# A helical minibinder against a mycobacterial hemophore-related protein

The target was a hemophore-related protein from Mycobacteriaceae, or possibly one domain of it.

Target sequence: MPIQSLTKSAVGACGMALASTAGAGIASADRDLSPFVNTTCNYGQVISALQAADPEAAAQFNSSPESVSFLRQFLASPPSQRQQMAEMLASQPGADEQFGLVQRVFGTCNNY

Starting binder, 92 residues: GEEEEIVRYLIFILFLPIFILRRIIRRRARRGGKRAERIAPIAEEALNEMEKEIRELRRHRKESPRRRLRRLARLFRRNYLLMYSILEALDD

Predicted starting complex, target first:
């Protein structure tokens, strides 16, 4: 990694990912994470809703064992832990563009 | 187990933005974004290389948690620099 001008950003991004539960509430205030955190959907319902909302995203998700494992762990976690995981997800580069899909999936998964 | 769970979460955190950026690149290229169309092959290859490195790190389960955390820190630094560079290149 020879790009020295971005070294500060990489350290900050790592720190943001670890500290996002403590100080990054402003970005979270504009987003409703409640359907995501409080979902009663099981894994199959979430995947069915994802497939219905965006088949290409579902294919990409299912090809990623890491993503599959994370979702299973997320759904097995209590709401307080889900809140922390959701805030970390929301802090990632490009997460803003995915929020609409996430809201649609968790807003409709009970129908499946 | 708590140290292993922390390492697993950190590994996922490295994979998540790769997943997100791949979607962004493909969607913008599909929607006619000229910059996205031009950089997509190079950007996707860089993302693929990042994925390979993270998967290789995961295979070193025999290492102590401290060594794995040091490897993770180096990967976070490098991969986030590359990811932000890709996002910047997508800006018009």
């Amino acid at each position: 990694m020879p790009i020295q001008s971005l070294t500060k950003s990489a350290v900050g991004a790592c720190g943001m990912a670890l500290a996002s539960t403590a100080g990054a509430g402003i970005a979270s205030a504009d987003r409703d994470l409640s359907p995501f955190v409080n979902t009663t959907c099981n894994y199959g319902q979430v995947i069915s809703a994802l497939q219905a909302a965006d088949p290409e995203a579902a294919a990409q998700f299912n090809s990623s064992p890491e993503s599959v494992s994370f979702l299973r762990q997320f759904l097995a976690s209590p709401p307080s832990q889900r809140q922390q995981m959701a805030e970390m997800l929301a802090s990632q580069p490009g997460a803003d563009e995915q929020f609409g899909l996430v809201q649609r999936v968790f807003g409709t998964c009970n129908n499946y | 187990g708590e140290e292993e769970e922390i390492v697993r979460y950190l590994i996922f955190i490295l994979f998540l933005p790769i997943f997100i950026l791949r979607r962004i690149i493909r969607r913008r290229a599909r929607r006619g974004g000229k910059r996205a169309e031009r950089i997509a092959p190079i950007a996707e290859e860089a993302l693929n290389e990042m994925e390979k490195e993270i998967r290789e790190l995961r295979r070193h389960r025999k290492e102590s948690p401290r060594r794995r955390l040091r490897r993770l820190a180096r990967l976070f630094r490098r991969n986030y620099l590359l990811m932000y560079s890709i996002l910047e290149a997508l800006d018009d």

The binder began with its first helix laid across the target. Binder F12, I13 and L16 covered a hydrophobic patch formed by target F70, M88 and L89, while binder F19 rested against target Q60 and F61. Helix 3 leaned on the target loop around P93. At the edges, binder R23, R28 and R30 formed salt bridges with target D54, E97 and E56, respectively, and R55 and R58 of helix 2 both paired with target E66.

All structures and binding effects described here were computed, and only experiments could confirm them. Substitutions are numbered on the binder, and each mutant was built on, and compared with, the best design up to that point, called the current lead.

## The face of helix 1

With F12->L/L16->M, the predicted interaction benefited. Binder L12 kept target E66 and F70, gave up S67 and L89, and reached S69. Binder M16 left target Q92 to lie against S67, F70 and L89. The pose shifted, and binder I13 also met target F70. A smaller side chain beside a flexible one may have let the helix settle, although their effects could not be separated. This mutant became the current lead.

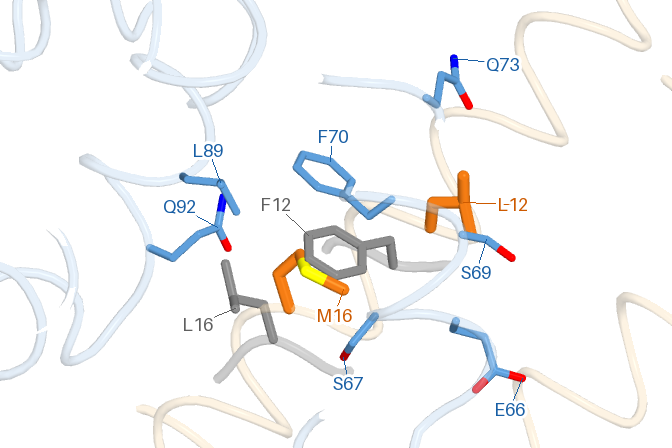
F12->L/L16->M near target S67, F70 and L89, with old side chains in gray, new ones in orange and target residues in blue. Here and below, any dashes link polar atoms that lie close in one sampled model; the discussion ignores those that don't recur across predictions.

R28->N lowered the predicted affinity. The arginine had formed a salt bridge with target E97, whereas the short, neutral asparagine made no lasting contact, and the pose moved. Losing both reach and charge was the likely cause.

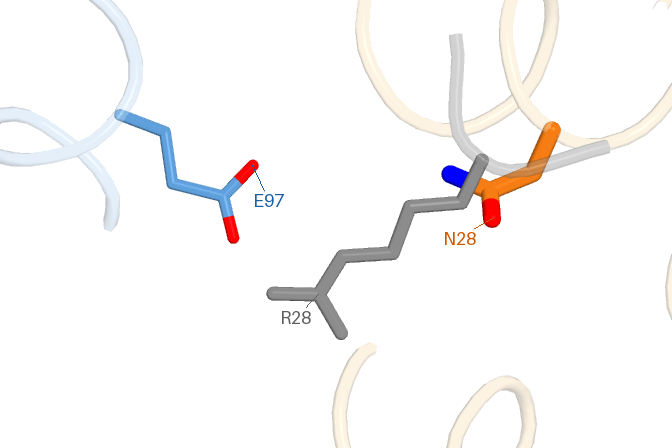
R28->N beside target E97.

Computationally, the binder carrying F19->L/S85->F bound less favorably than the current lead. Leucine preserved the packing on target Q60 and F61 and the backbone hydrogen bond to Q60, and binder position 85 stayed off the target. In the shifted pose, however, helix 3 lost contacts along target Q92 to G94. Either substitution could have disturbed it.

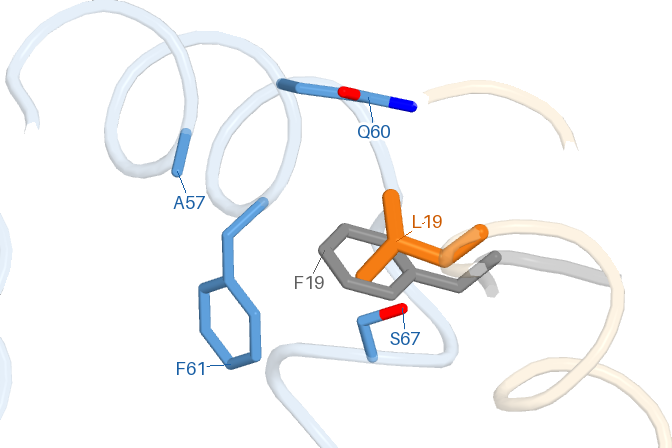
F19->L with target A57, Q60, F61 and S67.

## The P93 loop and the E66 rim

The L21->Y/L81->V mutant lost predicted strength. Neither leucine had steadily touched the target. The new tyrosine reached target P93 while the valine remained uninvolved, but binder I20 and L87 lost target G94, and binder Y80 lost its hydrogen bond to Q92. The added ring may have displaced existing packing, or the valine may have altered the bundle.

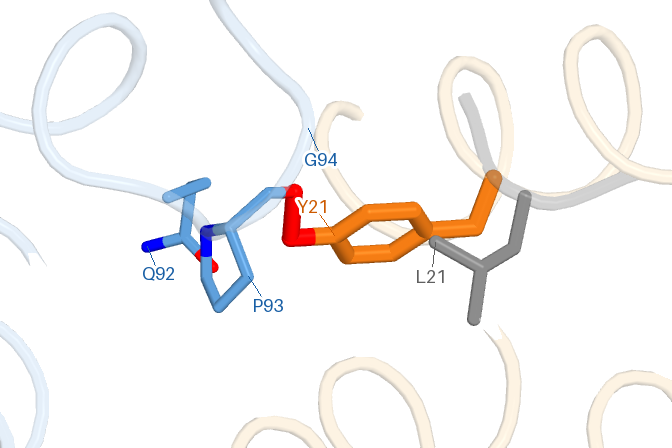
L21->Y at the target loop of Q92, P93 and G94.

With Y9->F/Y80->F, the modelled interaction suffered. Both substitutions removed a hydroxyl. Binder F9 still packed on target M85, and F80 kept target P93 and added L18 but could not hydrogen-bond to Q92. That bond was the visible loss, though the pairing left its importance uncertain.

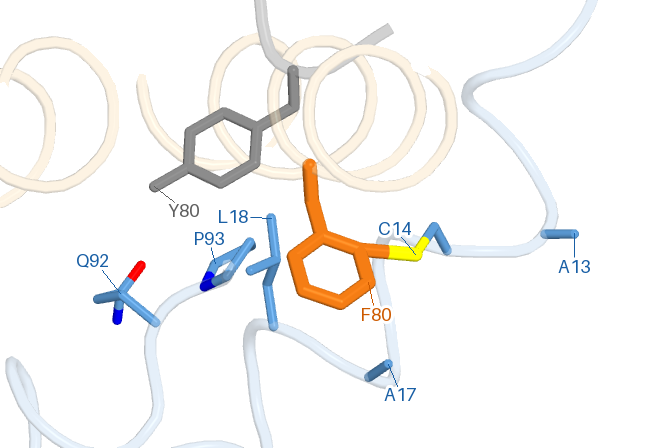
Y80->F near target L18, Q92 and P93.

R55->H/Y80->W brought the predicted affinity down. Histidine still touched target E66, but without the salt bridge. Tryptophan spread over target T21, Q92 and P93 without the tyrosine's hydrogen bond, and binder I13 lost target F70. The broader ring apparently did not make up for these losses.

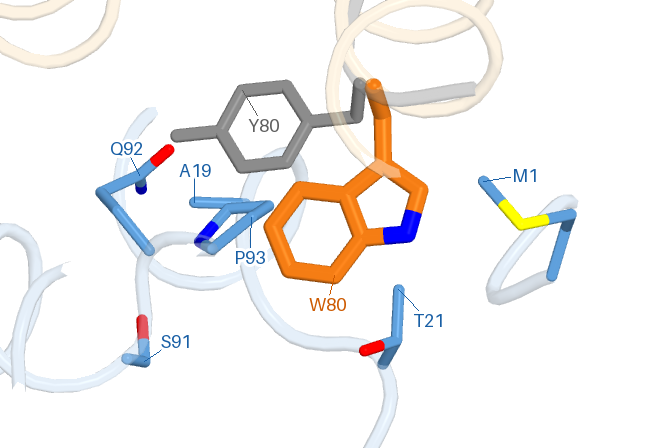
R55->H/Y80->W at position 80, with the old binder overlaid on the new pose near target T21, Q92 and P93.

In the computation, the R55->E mutant bound less well than the current lead. A salt bridge to target E66 gave way to a close approach of negative charges. Together with the histidine mutant, this suggested that the rim favored a cation here.

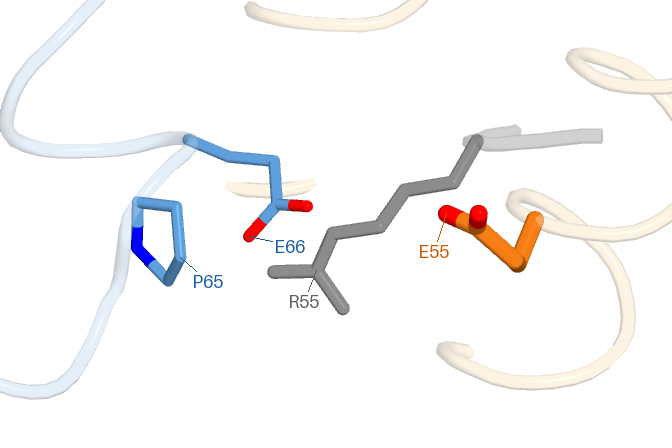
R55->E next to target P65 and E66.

## Along helix 1, from the hydrophobic patch to the acidic edge

The R22->Q/R28->A mutant lost a great deal of predicted strength. It could not be placed reliably on the target, so no new contacts could be read. Binder R22 had only grazed target Q60, while R28 had paired with target E97. Removing that pairing probably contributed, but R22 may also have mattered.

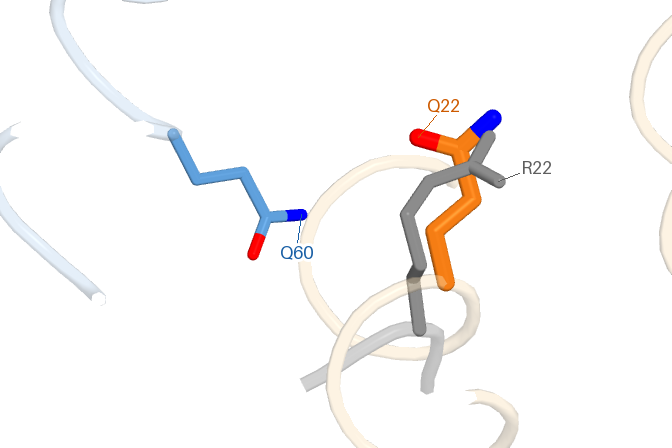
R22->Q by target Q60.

With R23->Q, the predicted interaction benefited. Glutamine kept the packing on target A57 but gave up the salt bridge to D54 and the hydrogen bond to Q98. Target Q98 instead packed against binder I24 and hydrogen-bonded to binder R27, so the shorter side chain may have made room for its neighbors. The bond from binder Y80 to target Q92 also disappeared, indicating that it was dispensable here. The substitution was carried forward.

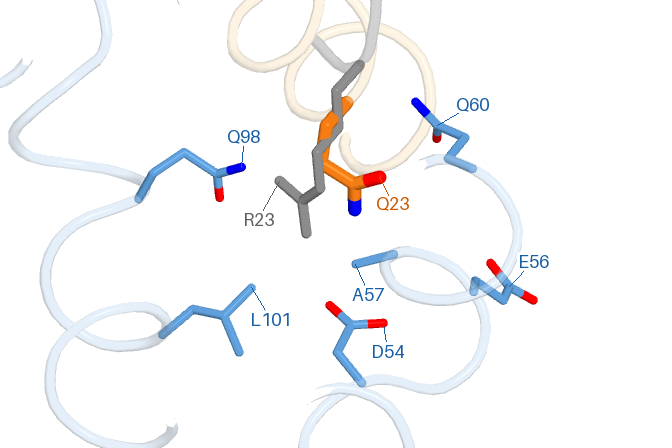
R23->Q among target D54, A57, Q60 and Q98.

I13->W/I24->Y sent the predicted affinity sharply down, leaving no dependable pose. Binder I13 had rested on target F70 and M88, and I24 on target G94, E97 and Q98. Large rings plausibly overfilled one or both sites.

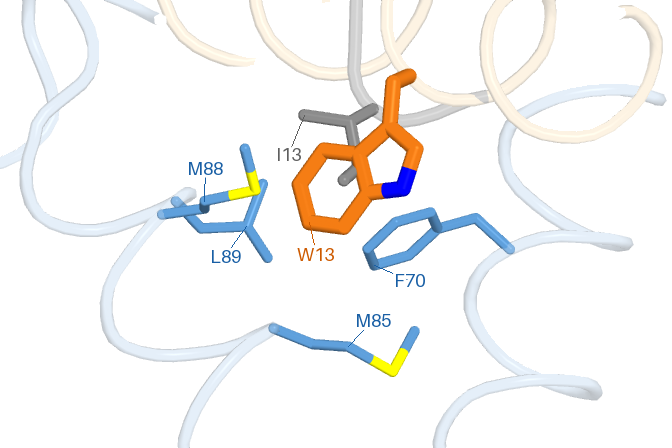
I13->W facing target F70, M85, M88 and L89.

Computationally, the binder carrying I13->V bound more favorably than the current lead. Although a methylene smaller, valine retained target F70 and M88 and added M85 and L89, while binder I24 slipped off target Q98. The patch seemed to suit a compact side chain that let the helix approach closely, consistent with the tryptophan mutant. This design became the current lead.

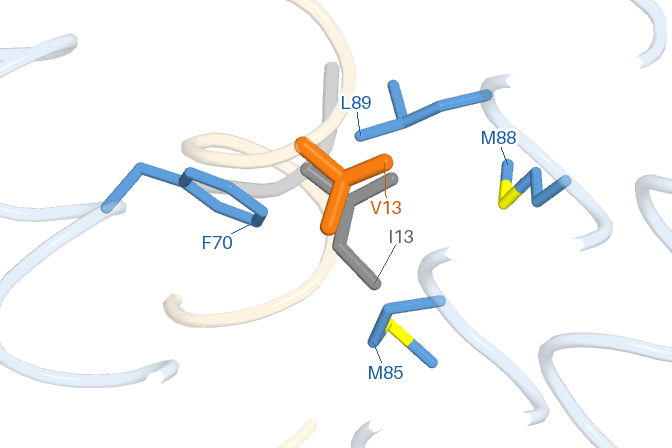
I13->V with target F70, M85, M88 and L89.

The R22->K/R28->E mutant fell far behind in predicted strength. Lysine did not maintain the arginine's contact with target Q60, and glutamate abandoned target E97. Farther along the helix, binder V13 lost target F70 and M85. Charge reversal near E97 was a likely contributor, though it was not tested alone.

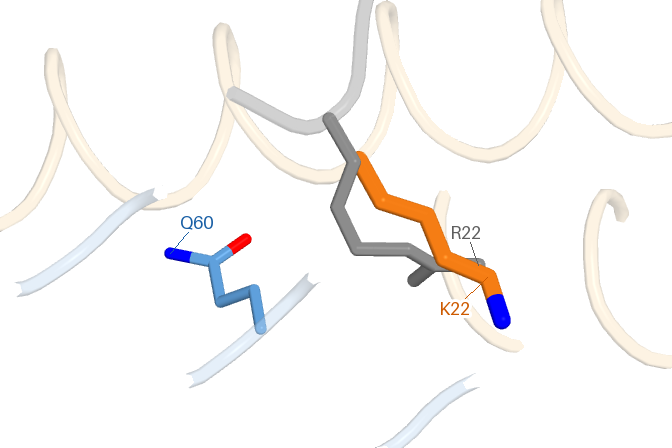
R22->K beside target Q60.

With P17->T/I24->H, the modelled interaction suffered heavily. Threonine kept target Q92 but lost L89. Histidine traded packing on target G94 and E97 for a hydrogen bond to E97. The pose shifted, separating binder V13 from target F70 and binder Q23 from target A57. A polar ring may have been a poor replacement for isoleucine, but either substitution could have driven the movement.

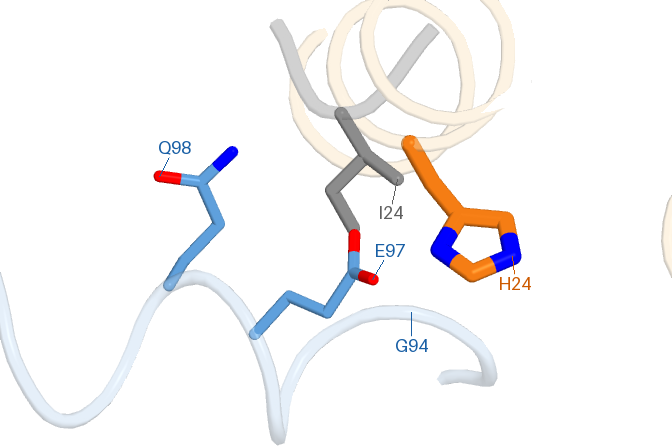
I24->H near target G94, E97 and Q98.

M16->K/F76->W cut the predicted affinity steeply, and no trustworthy complex emerged. Binder M16 had lain against target S67, F70 and L89, and binder F76 against target L18 and M88. Burying a lysine charge in the hydrophobic patch would be costly, and the larger tryptophan may have added crowding.

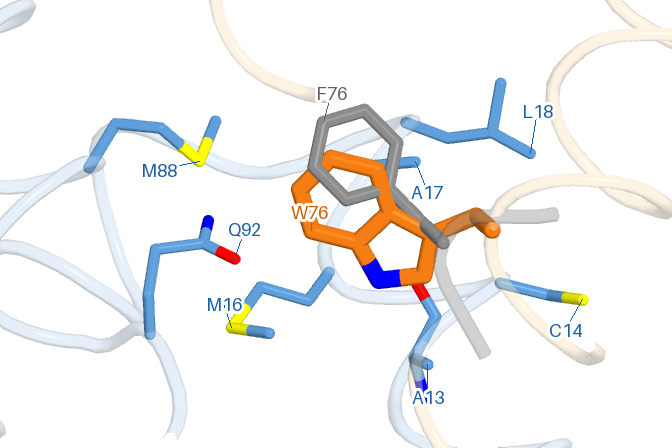
F76->W near target L18, M88 and Q92.

## The flanks of the central patch

In the computation, the Y9->I/P17->T mutant bound better than the current lead. Isoleucine gave up the tyrosine's contact with target F70 and hydrogen bond to S77, and packed on Q73, Q81 and M85. Threonine again touched only target Q92. As the pose shifted, binder M16 reached target F61 and binder I24 regained Q98. Replacing proline may have regularized the helix, but neither substitution could be credited alone. Both were carried forward, and the tolerance of threonine here cast suspicion on I24->H in the earlier pair.

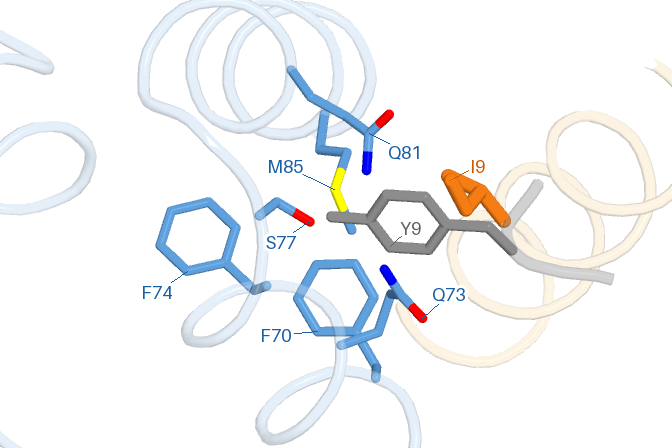
Y9->I among target F70, Q73, S77, Q81 and M85.

R28->N, made on this new background, lost predicted strength. Asparagine only brushed target E97 where arginine had formed a salt bridge, and binder R27 lost its hydrogen bond to target Q98. The preference for arginine had evidently survived the other changes.

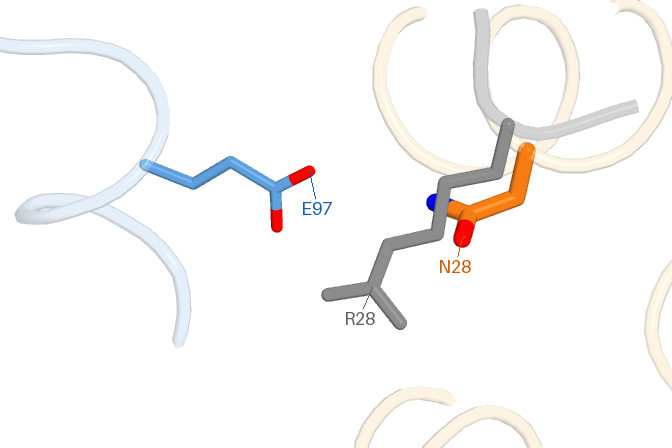
R28->N and target E97.

With I6->Q/K52->A, the predicted interaction was essentially unaffected. Neither original residue had a steady target contact; glutamine merely grazed target Q84, and alanine stayed clear. Both positions appeared peripheral, and the current lead was retained.

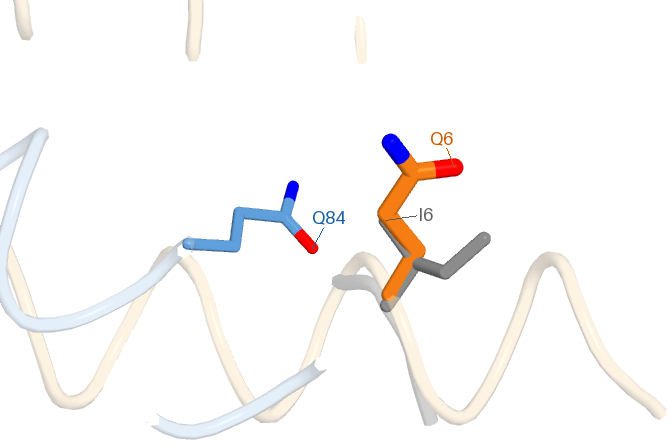
I6->Q near target Q84, with the old binder overlaid on the new pose.

R8->I/R28->Q lowered the predicted affinity. Isoleucine could not supply binder R8's hydrogen bond to target Q73, and glutamine hardly reached target E97. Both losses may have counted, and the second echoed the other replacements of R28.

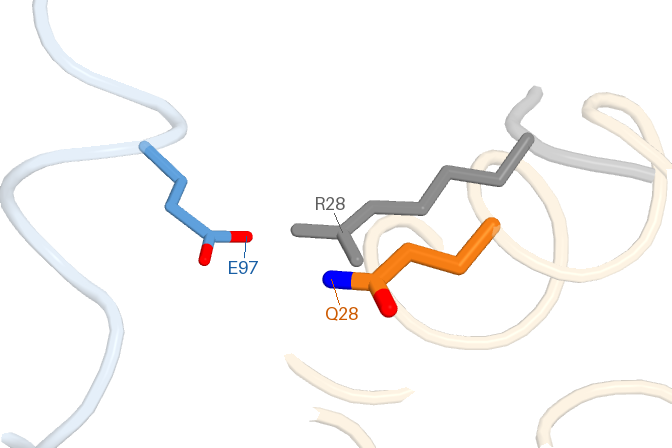
R28->Q beside target E97.

## What the target asked of a binder

The best design carried Y9->I/F12->L/I13->V/L16->M/P17->T/R23->Q. It was predicted to bind far better than the starting design, with a confidently modelled interface.

Its sequence: GEEEEIVRILILVLFMTIFILRQIIRRRARRGGKRAERIAPIAEEALNEMEKEIRELRRHRKESPRRRLRRLARLFRRNYLLMYSILEALDD

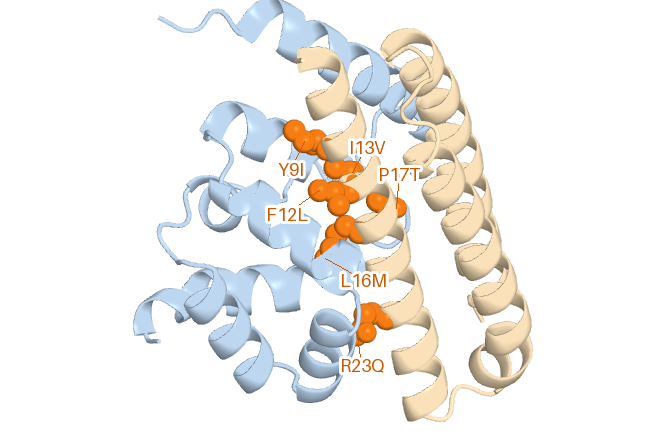
The final complex, with the target in pale blue, the binder in pale orange and side chains that differ from the start as orange spheres.

The predictions favored moderately sized aliphatic side chains on helix 1. Binder I9, L12, V13 and M16 together covered target F70, M85, M88 and L89, with the flexible methionine extending to F61 beside binder F19. Binder I24 packed on target G94, E97 and Q98, while Y80, M83 and L87 of helix 3 gathered around target P93. Small or neutral polar residues suited the spaces between, with binder T17 at target Q92 and binder Q23 at target A57 and Q60.

At the acidic edges, the predictions favored long cations, most clearly binder R28 for target E97 and binder R55 for target E66. Binder R27, R58 and R30 added salt bridges to target E97, E66 and E56, respectively, although they were never varied. Position 23 was the exception, faring better without its salt bridge.

The clearest things to avoid were neutralizing binder position 28 and reversing the charge at 55. The models also disfavored rings at 13 and 24, lysine at 16, and replacements for R8, F19, R22, F76 or Y80, but those warnings came from paired substitutions and were less certain.